Scientist: What is the target, and where is its site?

Colleague: It is the GIY-YIG catalytic domain of a putative nuclease from Gammaproteobacteria. The site is mostly helical, with loops and a short stretch of strand.

Scientist: The target sequence is: MIRSINSDEKICVVRYKDKFHLAVGGQFEIMLHQHKFEHISDAVAQALKVIARSEINTEYWSESKGGIDNIFLLRKEKKKQKAHLWNGVDTFCRMWSTGGLNAKKDDFILSSSTYGKEICSLCQNRAPDGYHYPTDISSVDDGEDVMLSKFASTDINYMRKSEIYTYVLALEGGYYYVGQAIEPEKRIKSHFNGKGSSWTKLHTPVEVISIEATDTENWKIAETIENSIVLENMVAHGWKFVRGGFWSLVDDVATEKTLVNQSRYLSSLGFDAEKVLAP

The starting design, a 90-residue minibinder, is: SEEVRLEAHRFVVELVKIMRKVRRGVTPEVREELREYVRRLMRFVNENAPDPGLRELILREIRETVEEYRNDLIEIIRFLFGVLAIMIDM

Co-folded model of the target and the binder:
């Protein structure tokens, strides 16, 4: 365990196979998300987000305080299956170590829920009553046969976390487009091929001005960053010549109306609506 | 708390400006700018996070992250974006 995040030690960040994971501490460590984080700061931030939203999770753990002793391994996409008890490195029936050599990264999840599945009888026979798996998950870092990176995640947004980029395109006639993408080169190619947006179909791309990493995987933060870049370009080039973010409609009248209606939001980003709308 | 959400957006924009400076090169001036930013953000969290337990956890993690990653300002910035996402969702 690298860091306990709350005072109850119920949520922690652990390092396993050079990645960072969320886990539930206390009587045992439970992986809240199957996603592995490249950056510890992203893992800690997500743990804080889980705590902020933990009303349901905290209530669930509180009601089960004498009985959340069990973590289950399940296949992600199999309708008929059994839930297998997890001992911290393998299922008690050893299905993970036997099947884990052939298991794909996205085939399995770890969960405190059976999802209504019957519990594996061999796991039940081998697990002691009131089973608790080891609380020191950091000791498995030199383990060769069980890798958390092979586990499937139930949170698709978590599994698909990638670096988000913003980009600025110069278009024919002194127009500009601002966008965001996980694959900016692919997205920019679509714009150049006339398949990107209504704005870049109307005003053909000429040059890529910038591609910049946002240093976040959070789409709401990336949206704020994108909108700030749109407004910067509107001030610099004239609002009629720039589209992107919240202002992706081609029509000038609709765009002007939106900018006026969002004057408080513009102010929160450090922009004066009168200045943005200036000729 | 729309006022809190709008103020959190302002913190995002200011953090992006610091991030751009860090990517051009870390200087003593940029380090000090980030320290001042962190002080203002901690004050913002202290005044606006409604749950005392969550508030103290966020403040503790900011302090620990800033100290642990004092030589990796991009790692600090990633964490602070995460804090701002929480404040926006409140």
């Amino acid at each position: 365990m690298i860091r306990s995040i709350n005072s109850d030690e119920k949520i922690c960040v652990v390092r396993y196979k050079d990645k960072f994971h969320l886990a539930v501490g206390g009587q045992f460590e439970i992986m809240l998300h199957q996603h592995k984080f490249e950056h510890i700061s992203d893992a800690v931030a997500q743990a804080l987000k889980v705590i902020a939203r933990s009303e349901i999770n905290t209530e669930y753990w509180s009601e089960s305080k004498g009985g959340i002793d069990n973590i289950f391994l399940l296949r992600k996409e199999k309708k008929k299956q059994k839930a297998h008890l997890w001992n911290g490195v393998d299922t008690f029936c050893r299905m993970w170590s036997t099947g884990g050599l052939n298991a794909k990264k996205d085939d399995f999840i770890l969960s405190s829920s059976t999802y209504g599945k019957e519990i594996c009888s061999l796991c039940q026979n081998r697990a002691p009553d009131g089973y608790h798996y080891p609380t020191d998950i950091s000791s498995v870092d030199d383990g060769e046969d069980v890798m958390l990176s092979k586990f499937a995640s139930t949170d698709i947004n978590y599994m698909r976390k990638s670096e988000i980029y913003t980009y600025v395109l110069a278009l024919e006639g002194g127009y500009y487009y601002v966008g965001q993408a996980i694959e900016p080169e692919k997205r920019i190619k679509s714009h150049f091929n006339g398949k990107g947006s209504s704005w870049t179909k109307l005003h053909t791309p000429v040059e890529v001005i910038s591609i910049e990493a946002t240093d976040t995987e959070n789409w709401k933060i990336a949206e704020t960053i994108e909108n700030s870049i749109v407004l910067e370009n509107m001030v610099a080039h004239g609002w009629k010549f720039v589209r992107g973010g919240f202002w992706s409609l081609v029509d000038d009248v609709a765009t002007e109306k939106t900018l006026v209606n969002q004057s408080r939001y513009l102010s929160s980003l450090g922009f004066d609506a009168e200045k943005v709308l200036a000729p | 708390s729309e006022e809190v959400r709008l103020e959190a957006h302002r913190f995002v924009v200011e953090l992006v400006k610091i991030m751009r400076k860090v990517r051009r090169g870390v200087t003593p001036e940029v380090r000090e700018e980030l320290r001042e930013y962190v002080r203002r953000l901690m004050r913002f969290v202290n005044e606006n996070a409604p749950d005392p337990g969550l508030r103290e956890l966020i403040l503790r993690e900011i302090r620990e992250t800033v100290e642990e990653y004092r030589n990796d300002l991009i790692e600090i910035i990633r964490f602070l974006f995460g804090v701002l996402a929480i404040m926006i969702d409140m």

How are substitutions judged?

Colleague: Each is compared with the current lead, initially the starting design. Structures and binding changes are all computed predictions, not laboratory measurements.

Scientist: What does F81A do, in binder helix 4?

Colleague: It is predicted to bind worse. Phe81 rests against target Thr216, Ile221 and Ile225. Alanine probably leaves that largely hydrophobic patch unfilled, though the variant cannot be placed reliably.

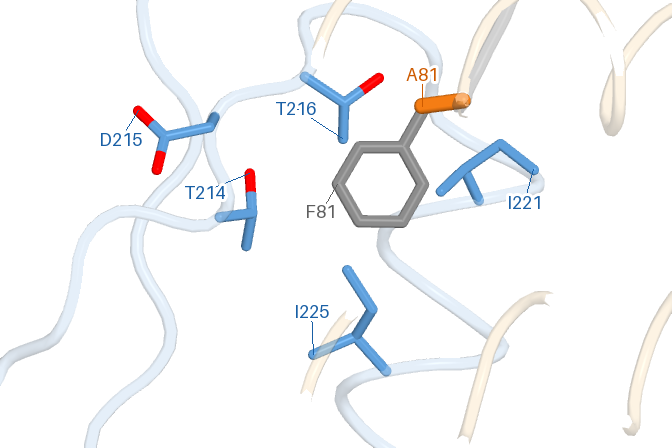
F81A laid onto the earlier pose, with the old side chain gray, the new one orange, and target residues including Thr216, Ile221 and Ile225 blue. These views use one predicted model apiece and draw its polar contacts as dashes; the description keeps to bonds found in a majority of the models.

Scientist: And D89E, near that helix's end?

Colleague: Predicted affinity decreases. Asp89 forms a salt bridge with target Lys220. Glutamate keeps the charge, so its extra length may be the problem, but the variant's position is uncertain.

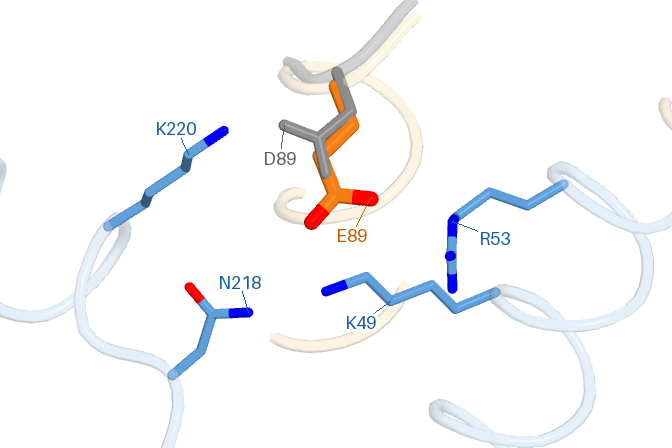
D89E laid onto the earlier pose, near target Lys49 and Lys220.

Scientist: What about E61M, in helix 3?

Colleague: It ranks higher and becomes the current lead. Glu61 pairs with target Arg3 and touches target Val44 and Leu48. Methionine keeps only Leu48, a greasy neighbour that may prefer an uncharged partner. Binder Arg23 also gains a hydrogen bond to the target's Ala213 backbone.

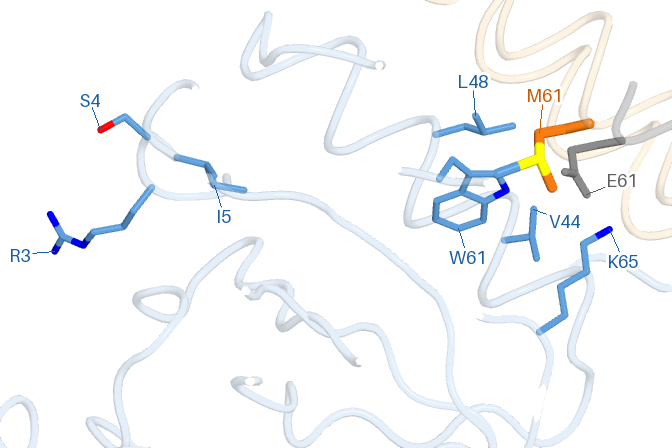
E61M beside target Arg3, Val44 and Leu48.

Scientist: How does L54V fare, in the same helix?

Colleague: It underperforms in silico. Both side chains touch target Ala52, while binder Arg23 loses its new hydrogen bond. Valine's poorer fit to helices might contribute.

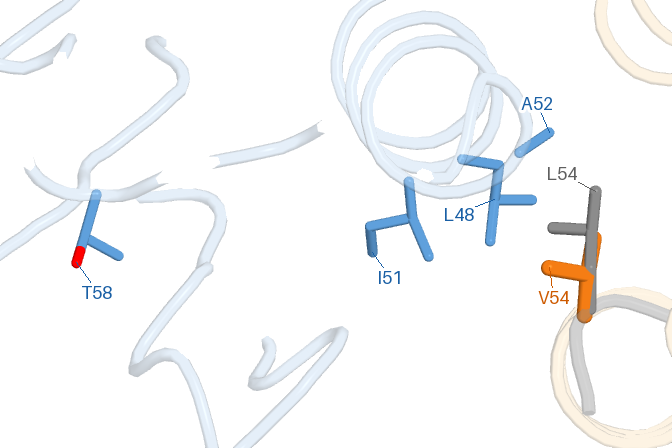
L54V beside target Ile51 and Ala52.

Scientist: The next step is H9Y, in helix 1. What happens?

Colleague: It is predicted to improve binding, and joins E61M in the current lead. Like histidine, tyrosine lies against target Thr224 and Tyr265. Its larger ring may cover them better, though the contacts alone don't explain the gain.

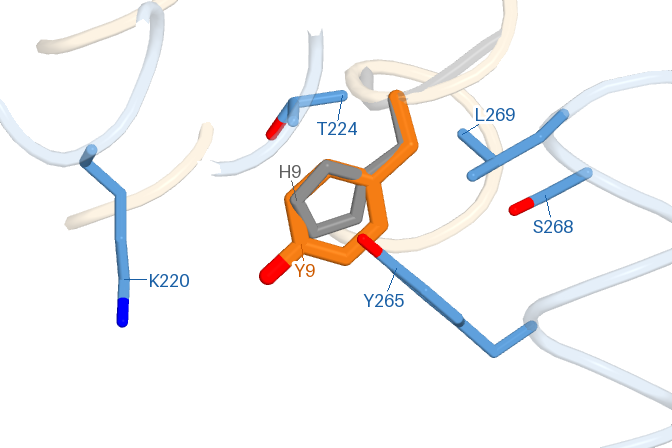
H9Y beside target Thr224 and Tyr265.

Scientist: And F79L, in helix 4?

Colleague: It ranks about the same and is not kept. Phe79 meets target Ser41, Val44 and Leu48, whereas leucine meets Val44 and Ala45. Binder Ile58 and Met61 pick up target Leu48 and Val44, respectively, perhaps compensating for the missing ring.

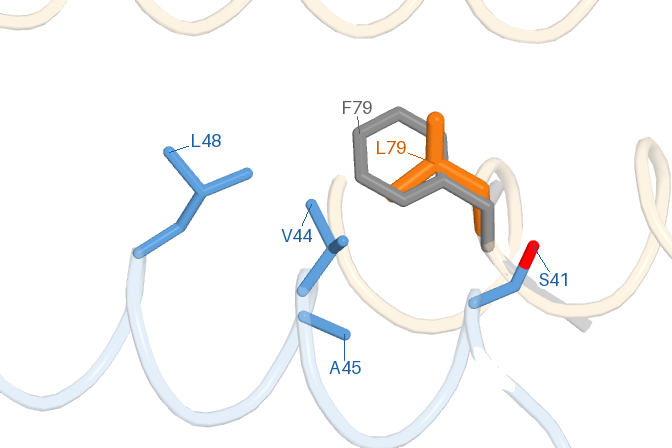
F79L beside target Ser41, Val44, Ala45 and Leu48.

Scientist: What about its neighbour, with R78N?

Colleague: Predicted affinity decreases sharply. Arg78 leans on target His39 and forms salt bridges with target Asp42, Glu163 and Asp215. Short, neutral asparagine presumably cannot satisfy that acidic cluster, and no dependable arrangement of the complex emerges.

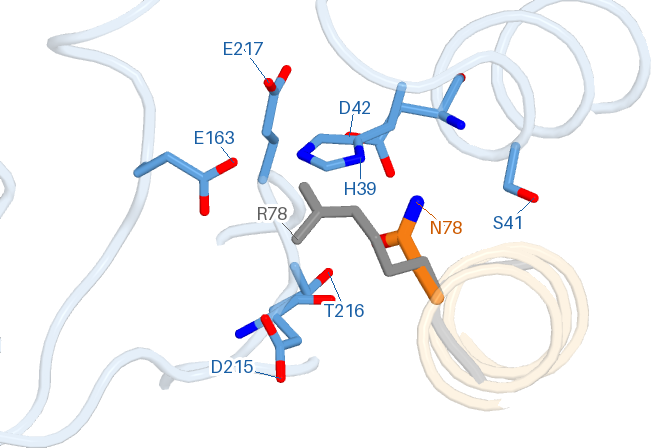
R78N laid onto the earlier pose, near target His39, Asp42, Glu163 and Asp215.

Scientist: Back at binder position 79, what does F79T do?

Colleague: It is predicted to impair binding. Threonine holds none of phenylalanine's contacts steadily, and the binder shifts, its Leu54 and Leu57 losing target Ala52 and Leu48, respectively. A small polar residue seems unable to brace this region.

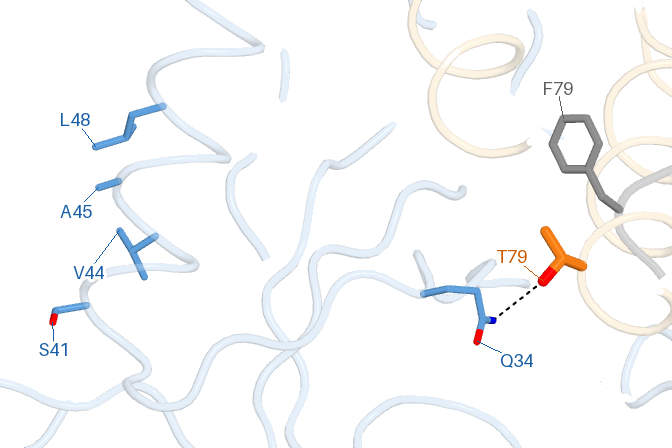
F79T with target Ser41, Val44 and Leu48.

Scientist: And T65L, in helix 3?

Colleague: Predicted affinity is essentially unchanged, so the current lead stays. Thr65 only grazes target Ser41, while leucine reaches target Val44. That extra hydrophobic contact apparently adds little.

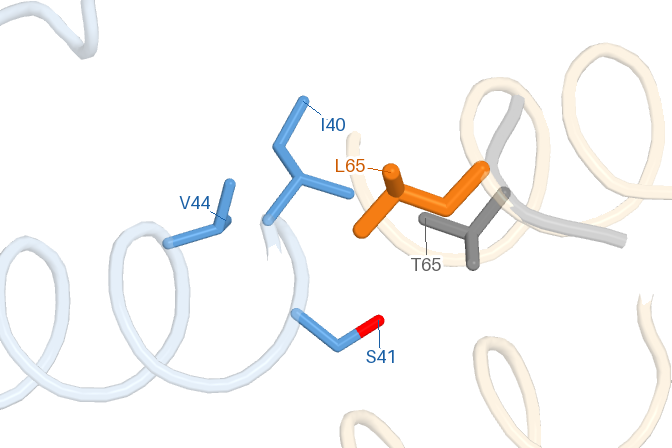
T65L beside target Ser41 and Val44.

Scientist: How about L6V, in helix 1?

Colleague: It is predicted to bind far worse. Leu6 spans target Arg264 and Ser268, but the shorter valine reaches only Ser268. Packing against that arginine may matter especially because binder Glu2 and Glu3 form salt bridges with it.

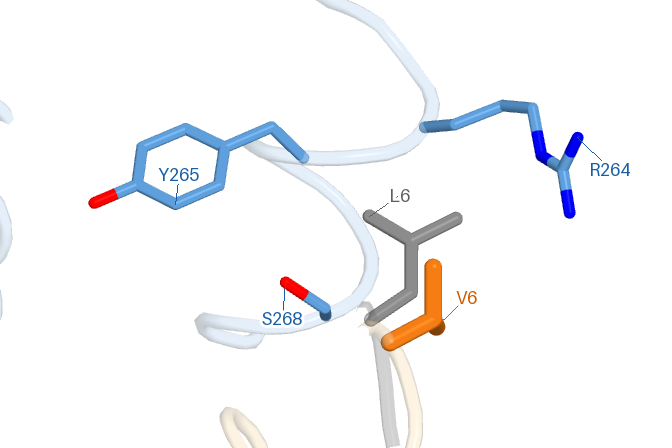
L6V beside target Arg264, Tyr265 and Ser268.

Scientist: What comes of F79A?

Colleague: It ranks lower. Alanine gives up the ring's packing and merely brushes target Ser41, while binder Glu75 loses hydrogen bonds to target Ile40 and Ser41. Together with leucine and threonine, this suggests the position needs hydrophobic bulk, though not necessarily a ring.

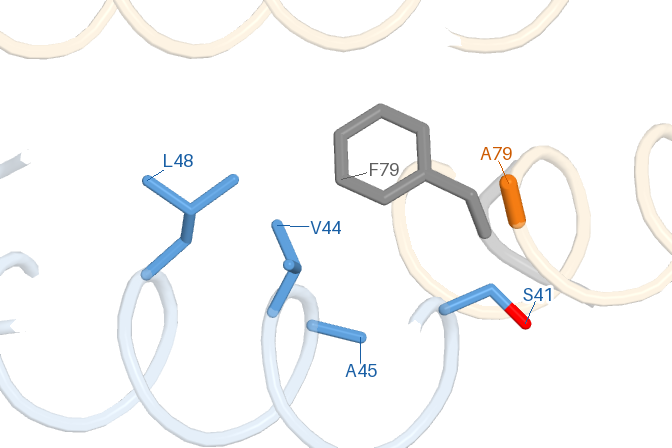
F79A with target Ser41, Val44 and Leu48.

Scientist: And R10A, in helix 1?

Colleague: It performs comparably in silico and is not carried forward. Arg10 touches target Ser268, and alanine meets the same residue through a hydrogen bond between backbones. That bond needs no long side chain, which may explain the tolerance.

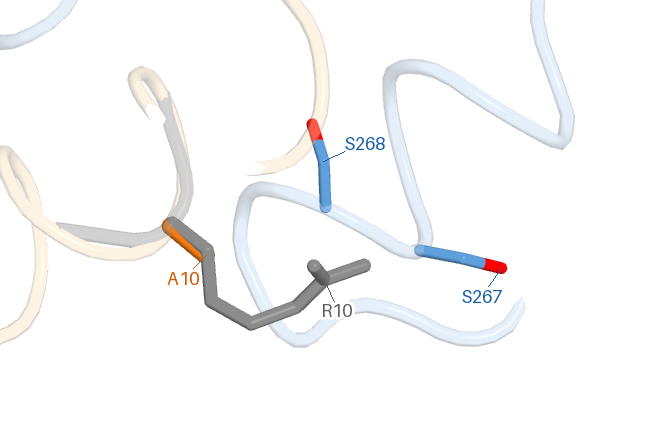
R10A beside target Ser267 and Ser268.

Scientist: One turn along, what does V13L do?

Colleague: It is predicted to bind worse. Leucine keeps valine's contact with target Leu269 and adds target Ser228. Crowding is possible, but the contacts offer no clear cause.

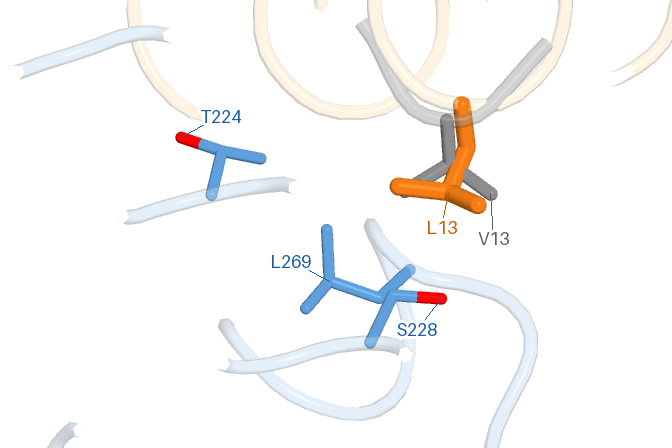
V13L beside target Ser228 and Leu269.

Scientist: And M19Q, further along helix 1?

Colleague: Predicted affinity increases greatly, making this the current lead. Met19 lies against Thr214 and Asp215 in a target loop. Glutamine still touches Asp215 and hydrogen-bonds to both it and the target's Ala213 backbone, which binder Arg23 releases. An amide probably suits this polar edge better than methionine does. Nearby, binder Ile74 gains contact with target Asp215, and binder Arg78 hydrogen-bonds to target His39.

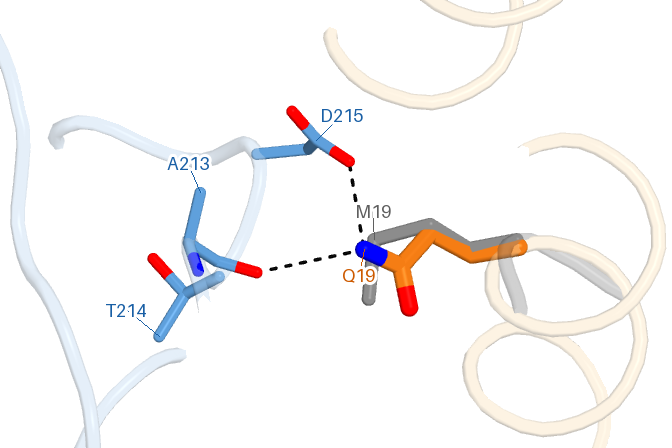
M19Q beside target Ala213, Thr214 and Asp215.

Scientist: Which design ranks highest overall?

Colleague: H9Y+M19Q+E61M, which is predicted to bind far better than the start and has a confidently modelled interface. Its sequence is: SEEVRLEAYRFVVELVKIQRKVRRGVTPEVREELREYVRRLMRFVNENAPDPGLRELILRMIRETVEEYRNDLIEIIRFLFGVLAIMIDM

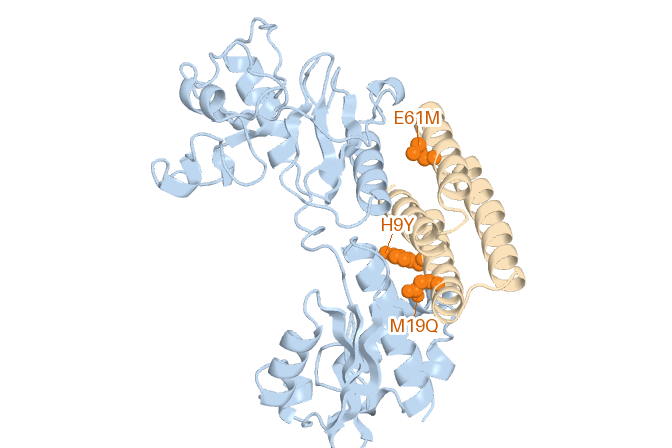
The final complex, with the target pale blue, the binder pale orange, and the H9Y+M19Q+E61M side chains as orange spheres.

Scientist: So what does this target want from a binder?

Colleague: The predictions favor an interface carried by binder helices 1 and 4, supported by helix 3. On helix 4, they favor Arg78 facing the target's acidic cluster, Phe81 on its isoleucine patch, a large hydrophobic residue at 79, and aspartate over glutamate at 89. On helix 1, they favor Leu6 for reach, Tyr9 as a broad ring, compact Val13, and Gln19 to hydrogen-bond with the target's polar edge. On helix 3, they prefer Leu54 and uncharged Met61. Binder positions 10 and 65 tolerate the substitutions tried.

They argue against shrinking the binder's side chains at 6, 54, 78 or 81, placing a small residue at 79, or assuming that an added contact means better predicted binding.